Researcher: This site on UDP-N-acetylglucosamine--peptide N-acetylglucosaminyltransferase SPINDLY mixes aromatic and aliphatic side chains with polar ones. How can a 64-residue minibinder cover the greasy parts without stranding polar groups away from water?

The target: MLQAEKIWTKIIELNNTNAAAYSNRGNCRTSQGQFEEAVSDFEMAIKLAPDEPDPYLGKGVALEGEKRFKEALECYETSNAKSISRYGAEDPVTYNNRGNAHAGLGEWDKAVEFYHKAAEMNKNYVFARANEALALYQLGSYEKVSLCIAGYSVRKPFQI

The starting binder: MFRFYKKSKNKETIDKVIEALEKMYELAKKIVKAEDDDDDDEEELEQYKKEMKEPAKEISEFQT

The two are predicted to dock like this:
Amino acid sequence: MLQAEKIWTKIIELNNTNAAAYSNRGNCRTSQGQFEEAVSDFEMAIKLAPDEPDPYLGKGVALEGEKRFKEALECYETSNAKSISRYGAEDPVTYNNRGNAHAGLGEWDKAVEFYHKAAEMNKNYVFARANEALALYQLGSYEKVSLCIAGYSVRKPFQI
Amino acid sequence: MFRFYKKSKNKETIDKVIEALEKMYELAKKIVKAEDDDDDDEEELEQYKKEMKEPAKEISEFQT
Repeated sequence: MLQAEKIWTKIIELNNTNAAAYSNRGNCRTSQGQFEEAVSDFEMAIKLAPDEPDPYLGKGVALEGEKRFKEALECYETSNAKSISRYGAEDPVTYNNRGNAHAGLGEWDKAVEFYHKAAEMNKNYVFARANEALALYQLGSYEKVSLCIAGYSVRKPFQI
Repeated sequence: MFRFYKKSKNKETIDKVIEALEKMYELAKKIVKAEDDDDDDEEELEQYKKEMKEPAKEISEFQT
């Protein structure tokens, strides 16, 4: 990650209009807990390529790292809208991440709703289903935990 | 163009999440059964709920 950040910094030094390089450095910085710096990088990527969904998604994750959950929700909604506009489809990652932001606000019922949607959109999105189960566990809804997990999986018999 | 750099998830990480989910599933079934049983064993129910903390923690760790 530090090595990857150095690579993206070098790419930016050679071409400071490369939106992907800024977005990728933002991801590296988010992974290192440098959330303010990551937000700045994602904002530059957005300025350079405003119709790309991924920099909005990355900005949302960095804002979550700063516990700015309502701002993160706006970023995830924008990312999904850009995904529809550019690729003709919703992005299940934006639903999962809205679940994360609602969980951060302590809104577990809403978190379950968003995680469930993400898992329904992509039956192989194991992390969305795991997040749904975890949110149901936080609610103390153990019967619903078992029902959530009993879906399809890559493993017999649960098909998670 | 380029892809947003996302935290990669390899097969090993996915397998660990599935394993934790399987543990949660088995414990959730035991809790539901224990709550419905006329011969409630309060100590056993408490133990199952305590045991669920571990796989729940494992899943929480893989979100980040």

Modeller: Every structure and mutation effect here is computed, not measured. The starting binder, our first template, lays two helices across target Phe127, Tyr137 and Tyr142, while its N-terminal loop reaches target Ala19 and Asp54.

Researcher: Does p.Phe2Val + p.Lys29Arg + p.Lys49His + p.Ala56Ser make it a better binder?

Modeller: No, it is predicted to be about the same. The pose shifts: Val2 lets go of target Ala19 and Ala20, while His49 gains a hydrogen bond to target Tyr137. Losses and gains may cancel.

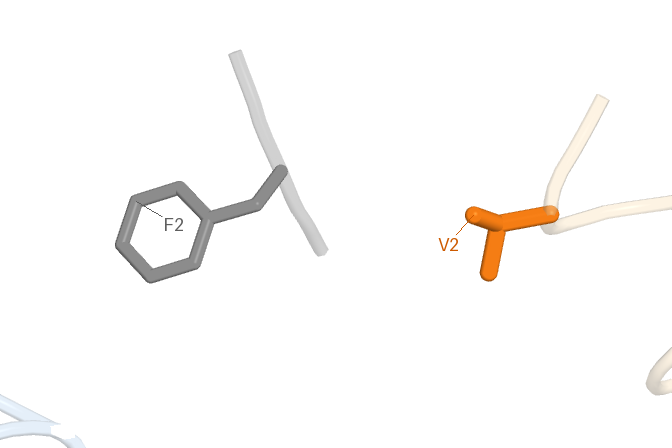
The p.Phe2Val site, old side chain gray and new orange, with no target residue (blue elsewhere) near enough to draw. Only one of the repeated predictions is pictured each time, with dashes for its possible hydrogen bonds; the text goes by what most predictions agree on, which may be fewer bonds.

Researcher: Does p.Arg3Tyr + p.Val17Arg + p.Lys49Arg + p.Lys53Leu render it less effective?

Modeller: Yes, far less in the prediction, with no reliable placement. Val17 lies against target Val126 and Phe127, plausibly a poor home for charged arginine.

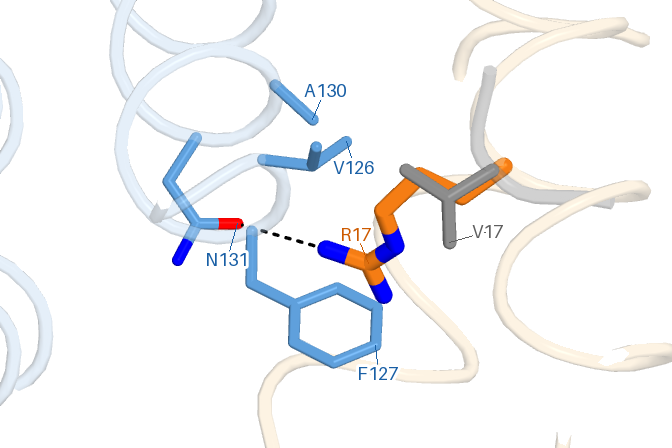
p.Val17Arg beside target Val126 and Phe127.

Researcher: Should I expect p.Lys9Glu + p.Gln63Met to leave binding intact, or change it?

Modeller: Expect a change for the better. Loop residue 9 stays against target Phe127. In the second helix, Met63 gives up glutamine's hydrogen bond to target Asn131 but adds packing on target Phe127 and Ala130. That nonpolar fit may explain the gain, though neither mutation is isolated. Both enter the template.

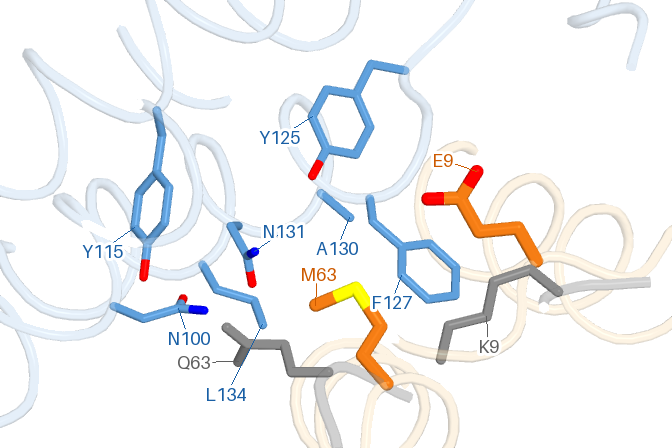
p.Gln63Met and p.Lys9Glu around target Phe127, Ala130 and Asn131.

Researcher: Does p.Arg3Val + p.Phe4Ile + p.Ala28Leu + p.Met63His improve on that?

Modeller: No, it is predicted to be far worse, its position uncertain. Leucine may crowd target Val145 and Ser146, where Ala28 fits, and polar histidine may not replace methionine's packing.

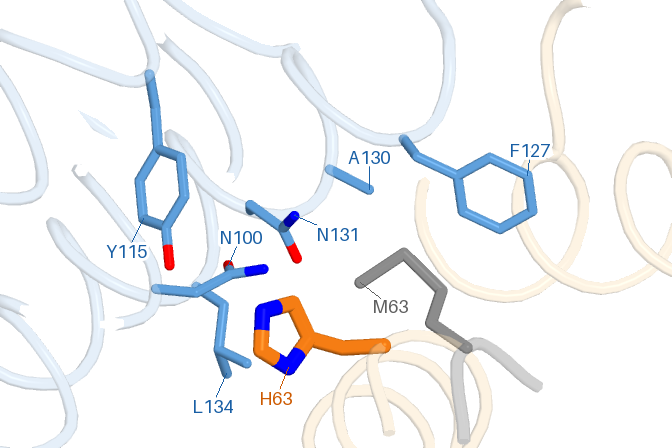
p.Met63His near target Phe127 and Asn131.

Researcher: Does p.Arg3Phe + p.Phe4Tyr + p.Glu9Asn + p.Ala56Leu weaken binding?

Modeller: Yes, greatly, as modelled, and no dependable pose emerges. Added bulk might disturb Phe4's seat on target Leu57 and Val93, or Ala56's against target Tyr137.

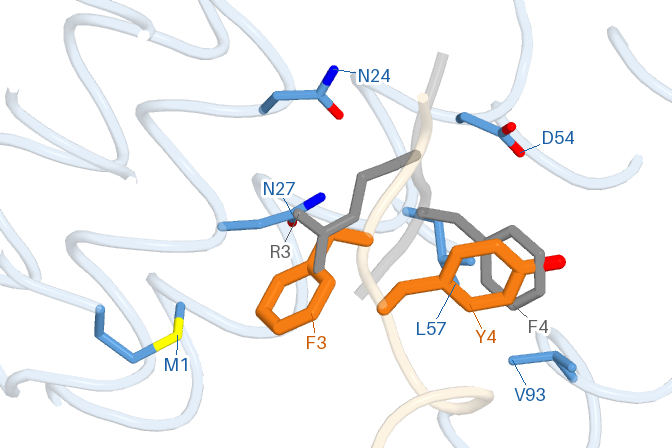
p.Arg3Phe and p.Phe4Tyr near target Asn27, Asp54 and Leu57.

Researcher: Should p.Lys7Ser + p.Glu9Met + p.Lys11Arg + p.Met52Trp leave binding intact?

Modeller: No, predicted binding falls sharply. Met52 nestles against target Tyr137 and Tyr142, where rigid tryptophan may not fit, but without a trustworthy pose that is conjecture.

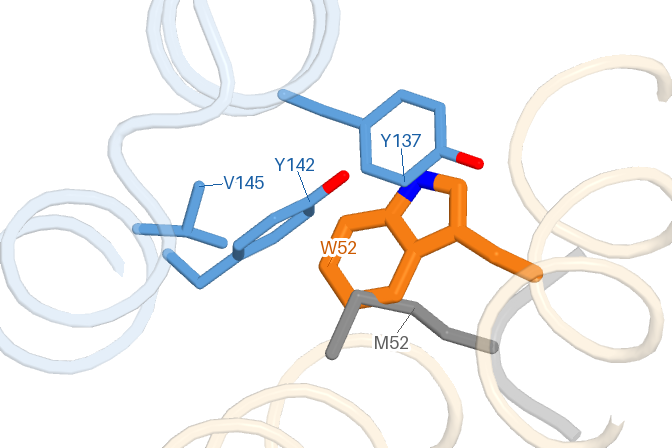
p.Met52Trp beside target Tyr137 and Tyr142.

Researcher: Does p.Phe2Gly + p.Lys11Pro make a better binder?

Modeller: No, the prediction hardly moves. Glycine surrenders the ring's broad contact with the target, including Ala19, Ala20 and Pro55, suggesting that patch contributes little. Binder residue 11 makes no lasting contact either way.

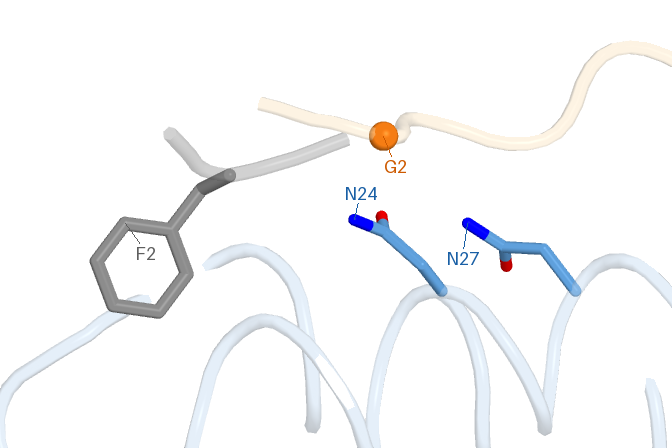
p.Phe2Gly near target Asn24 and Asn27.

Researcher: Does p.Ile14Lys + p.Ala28Asp + p.Ala56Glu + p.Met63Gln make it less effective?

Modeller: Yes, much less, by prediction. Asp28 and Gln63 hydrogen-bond to target Ser146 and Asn131 respectively, but Lys14, Asp28 and Glu56 press charges against target Val126, Val145 and Leu134. Stripping their water probably costs more than those bonds repay.

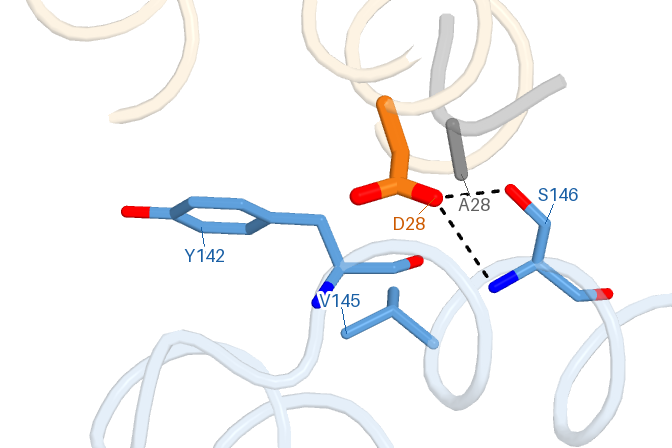
p.Ala28Asp among target Tyr142, Val145 and Ser146.

Researcher: Should I expect p.Glu9Ala + p.Val17Ile + p.Met24Lys + p.Ile59Val to change binding?

Modeller: Yes, expect it to be much worse, with no clear docking position. One suspect is the charge replacing Met24, which rests on target Tyr137 from the first helix.

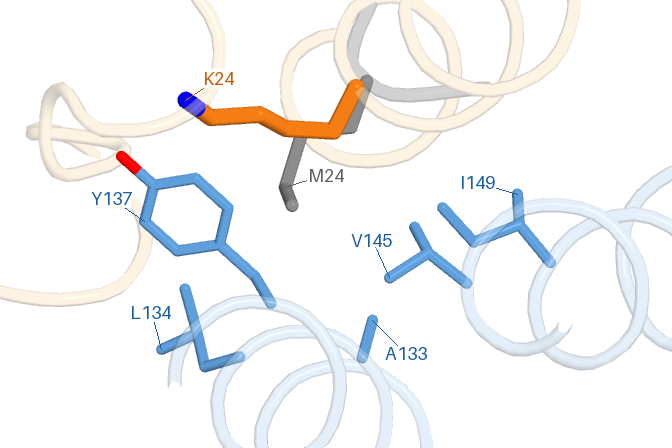
p.Met24Lys overlaid on the template's pose, near target Leu134 and Tyr137.

Researcher: Does p.Lys7Glu + p.Lys53Glu improve the binder?

Modeller: No, computed binding is similar. Residue 7 leaves target Phe127, and residue 53 still only grazes target Tyr137, so neither positive charge seems essential.

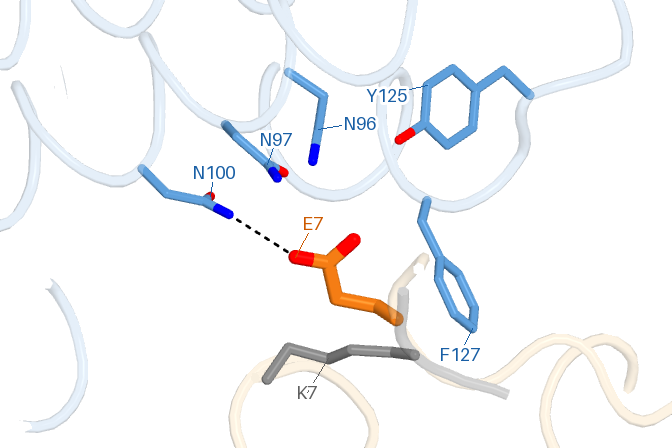
p.Lys7Glu near target Tyr125 and Phe127.

Researcher: Does p.Glu12Val + p.Tyr25Lys + p.Met52Leu + p.Ile59Val render it less effective?

Modeller: No, it is predicted to be more effective, and this mutant becomes the template. Lys25 keeps tyrosine's contacts with target Ser146, Ile149 and Ala150, presumably through its hydrocarbon stem. Leu52 retains target Tyr137 and Tyr142, Val59 retains target Leu134, and Val12 has no stable partner. Met24 now also reaches target Leu134, but such similar contacts don't clearly explain the gain.

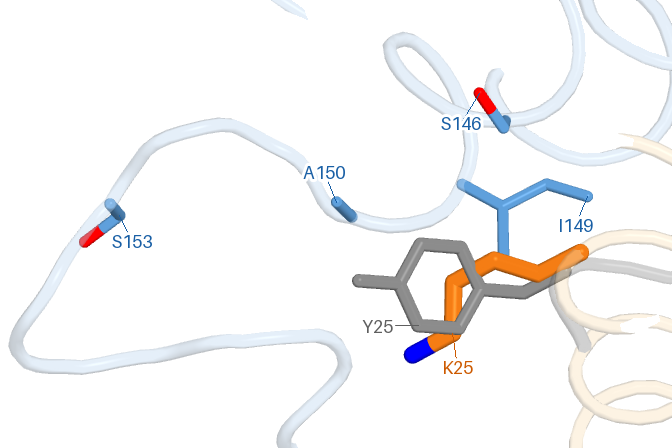
p.Tyr25Lys beside target Ser146, Ile149 and Ala150.

Researcher: Will p.Met1Thr + p.Ile18Lys + p.Leu21Met + p.Ala56Leu preserve binding or change it?

Modeller: Change it, much for the worse, the prediction says. Lys18 brings charge to target Val126, and Met21 adds contact with target Arg129. Leu56 spreads over target Leu134 and Tyr137 while Met24 loses that tyrosine, which suggests crowding.

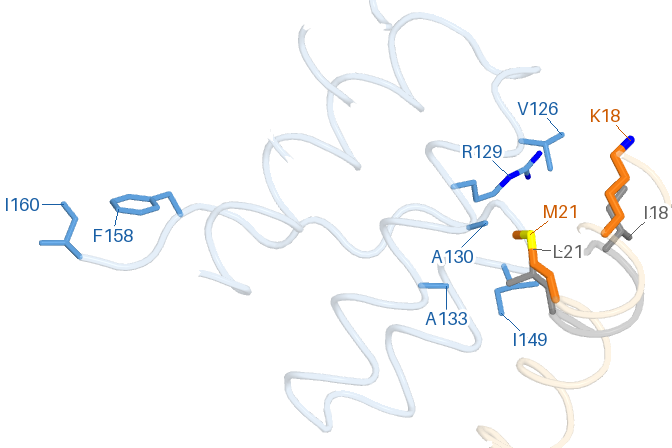
p.Leu21Met and p.Ile18Lys near target Val126, Arg129 and Ile149.

Researcher: Is p.Phe2Ile + p.Arg3Leu + p.Glu9Leu + p.Ile18Leu a better binder?

Modeller: No, a worse one, as modelled. Leu3 loses arginine's packing on target Trp8 and its backbone hydrogen bonds to target Asn24 and Asn27. Ile2 makes only glancing contact, and residues 14 and 18 leave target Val126. Any of these losses could matter.

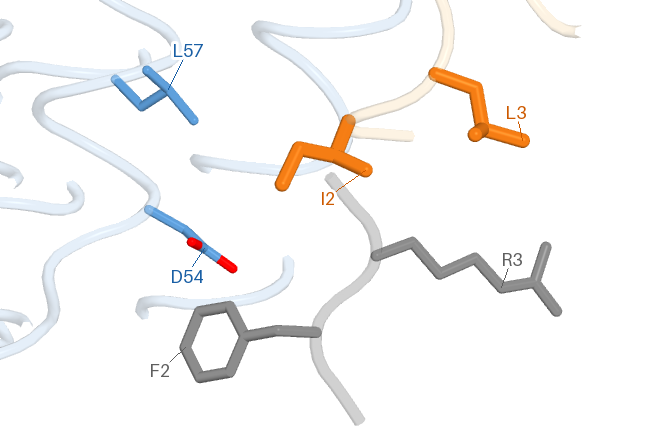
p.Phe2Ile and p.Arg3Leu near target Asp54 and Leu57, with the template overlaid on the new pose.

Researcher: Does p.Lys6Glu + p.Glu9Ser impair binding?

Modeller: No, it is predicted to be about equally effective. Residue 6 slips off target Val93 and Ser9 merely brushes target Phe127, consistent with an adaptable loop.

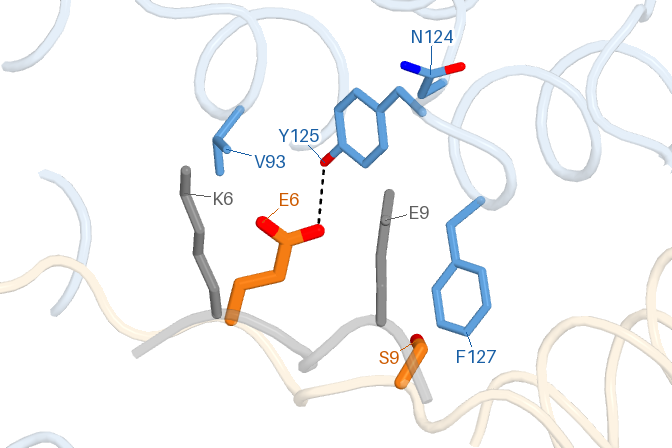
p.Glu9Ser and p.Lys6Glu near target Val93 and Phe127.

Researcher: Should p.Lys6Glu + p.Thr13Val leave binding intact?

Modeller: Yes, expect it roughly intact. Val13 sits on target Phe127 as threonine does. Glu6 here keeps target Val93 and hydrogen-bonds to target Tyr125, without evident benefit.

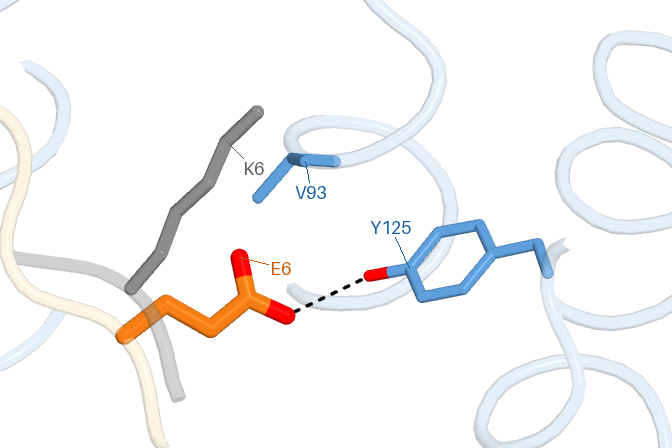
p.Lys6Glu beside target Val93 and Tyr125.

Researcher: Does p.Glu9Gln + p.Lys29Asp make it better?

Modeller: No, predicted binding is much the same. Gln9 reaches target Phe127 as Lys7 leaves it, and Asp29 hydrogen-bonds to target Ser146 as Ala28 loses it, apparently even trades.

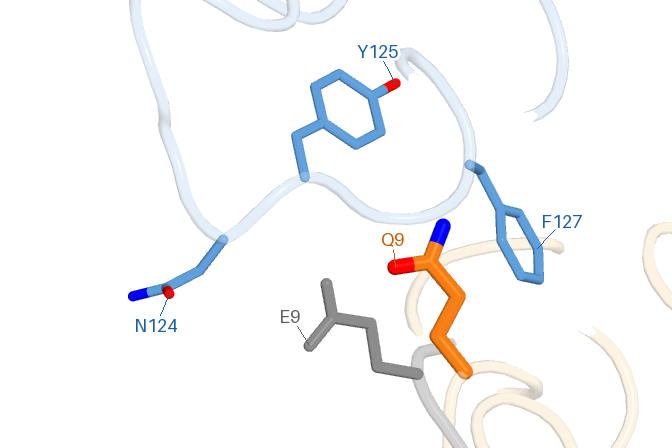
p.Glu9Gln near target Asn124 and Phe127.

Researcher: Does p.Met24Glu + p.Lys25Tyr + p.Ala56Lys + p.Ser60Asp make it less effective?

Modeller: Yes, far less, by prediction, and it cannot be placed with confidence. Tyr25 is accommodated in earlier templates, so suspicion falls on the new charges facing target Leu134 and Tyr137.

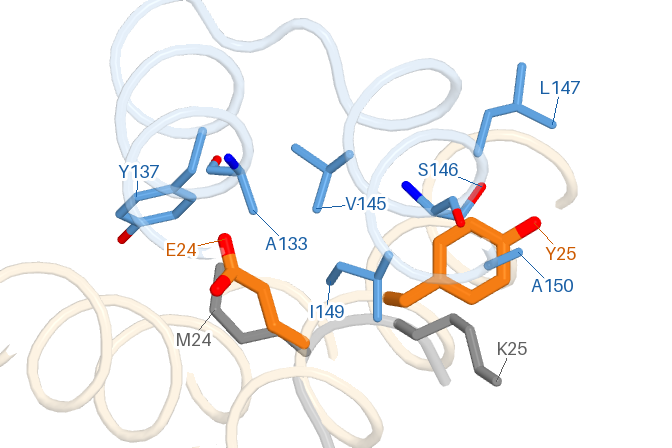
p.Lys25Tyr and p.Met24Glu overlaid on the template's pose, near target Tyr137 and Ile149.

Researcher: Which design comes out best?

Modeller: The best predicted binder carries p.Lys9Glu + p.Glu12Val + p.Tyr25Lys + p.Met52Leu + p.Ile59Val + p.Gln63Met, and its interface is modelled confidently.

Its sequence: MFRFYKKSENKVTIDKVIEALEKMKELAKKIVKAEDDDDDDEEELEQYKKELKEPAKEVSEFMT

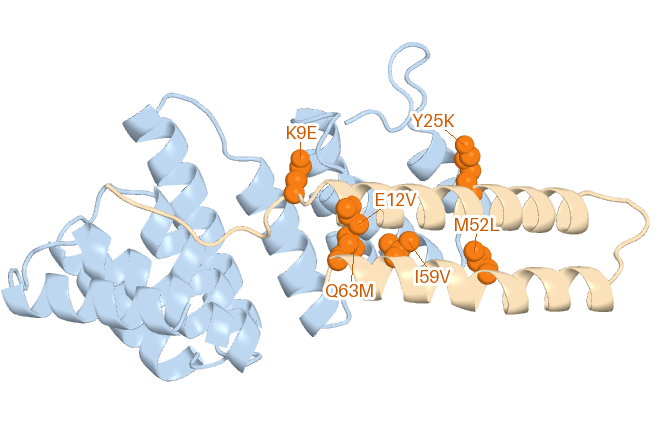
The final complex, target pale blue and binder pale orange, with mutated side chains as orange spheres.

Researcher: What does this target want from a binder?

Modeller: The predictions favor two helices with a closely fitted nonpolar face. Aliphatic residues at binder positions 14, 17 and 18 cover target Val126, and Leu21 meets target Ala130 and Ile149. Met24, Leu52 and Val59 cover target Leu134, Tyr137 and Tyr142, while Met63 lies on target Phe127 and Ala130. They also favor small residues at binder positions 28 and 56, and perhaps keeping Arg3. Loop positions 2, 6, 7 and 9 look more forgiving, and position 25 accepts lysine.

They disfavor bulk at 28, 52 and 56, and charge at 14, 17, 18, 24, 28 and 56, even when new hydrogen bonds form. Since every mutant combines mutations, each single-position preference remains an inference.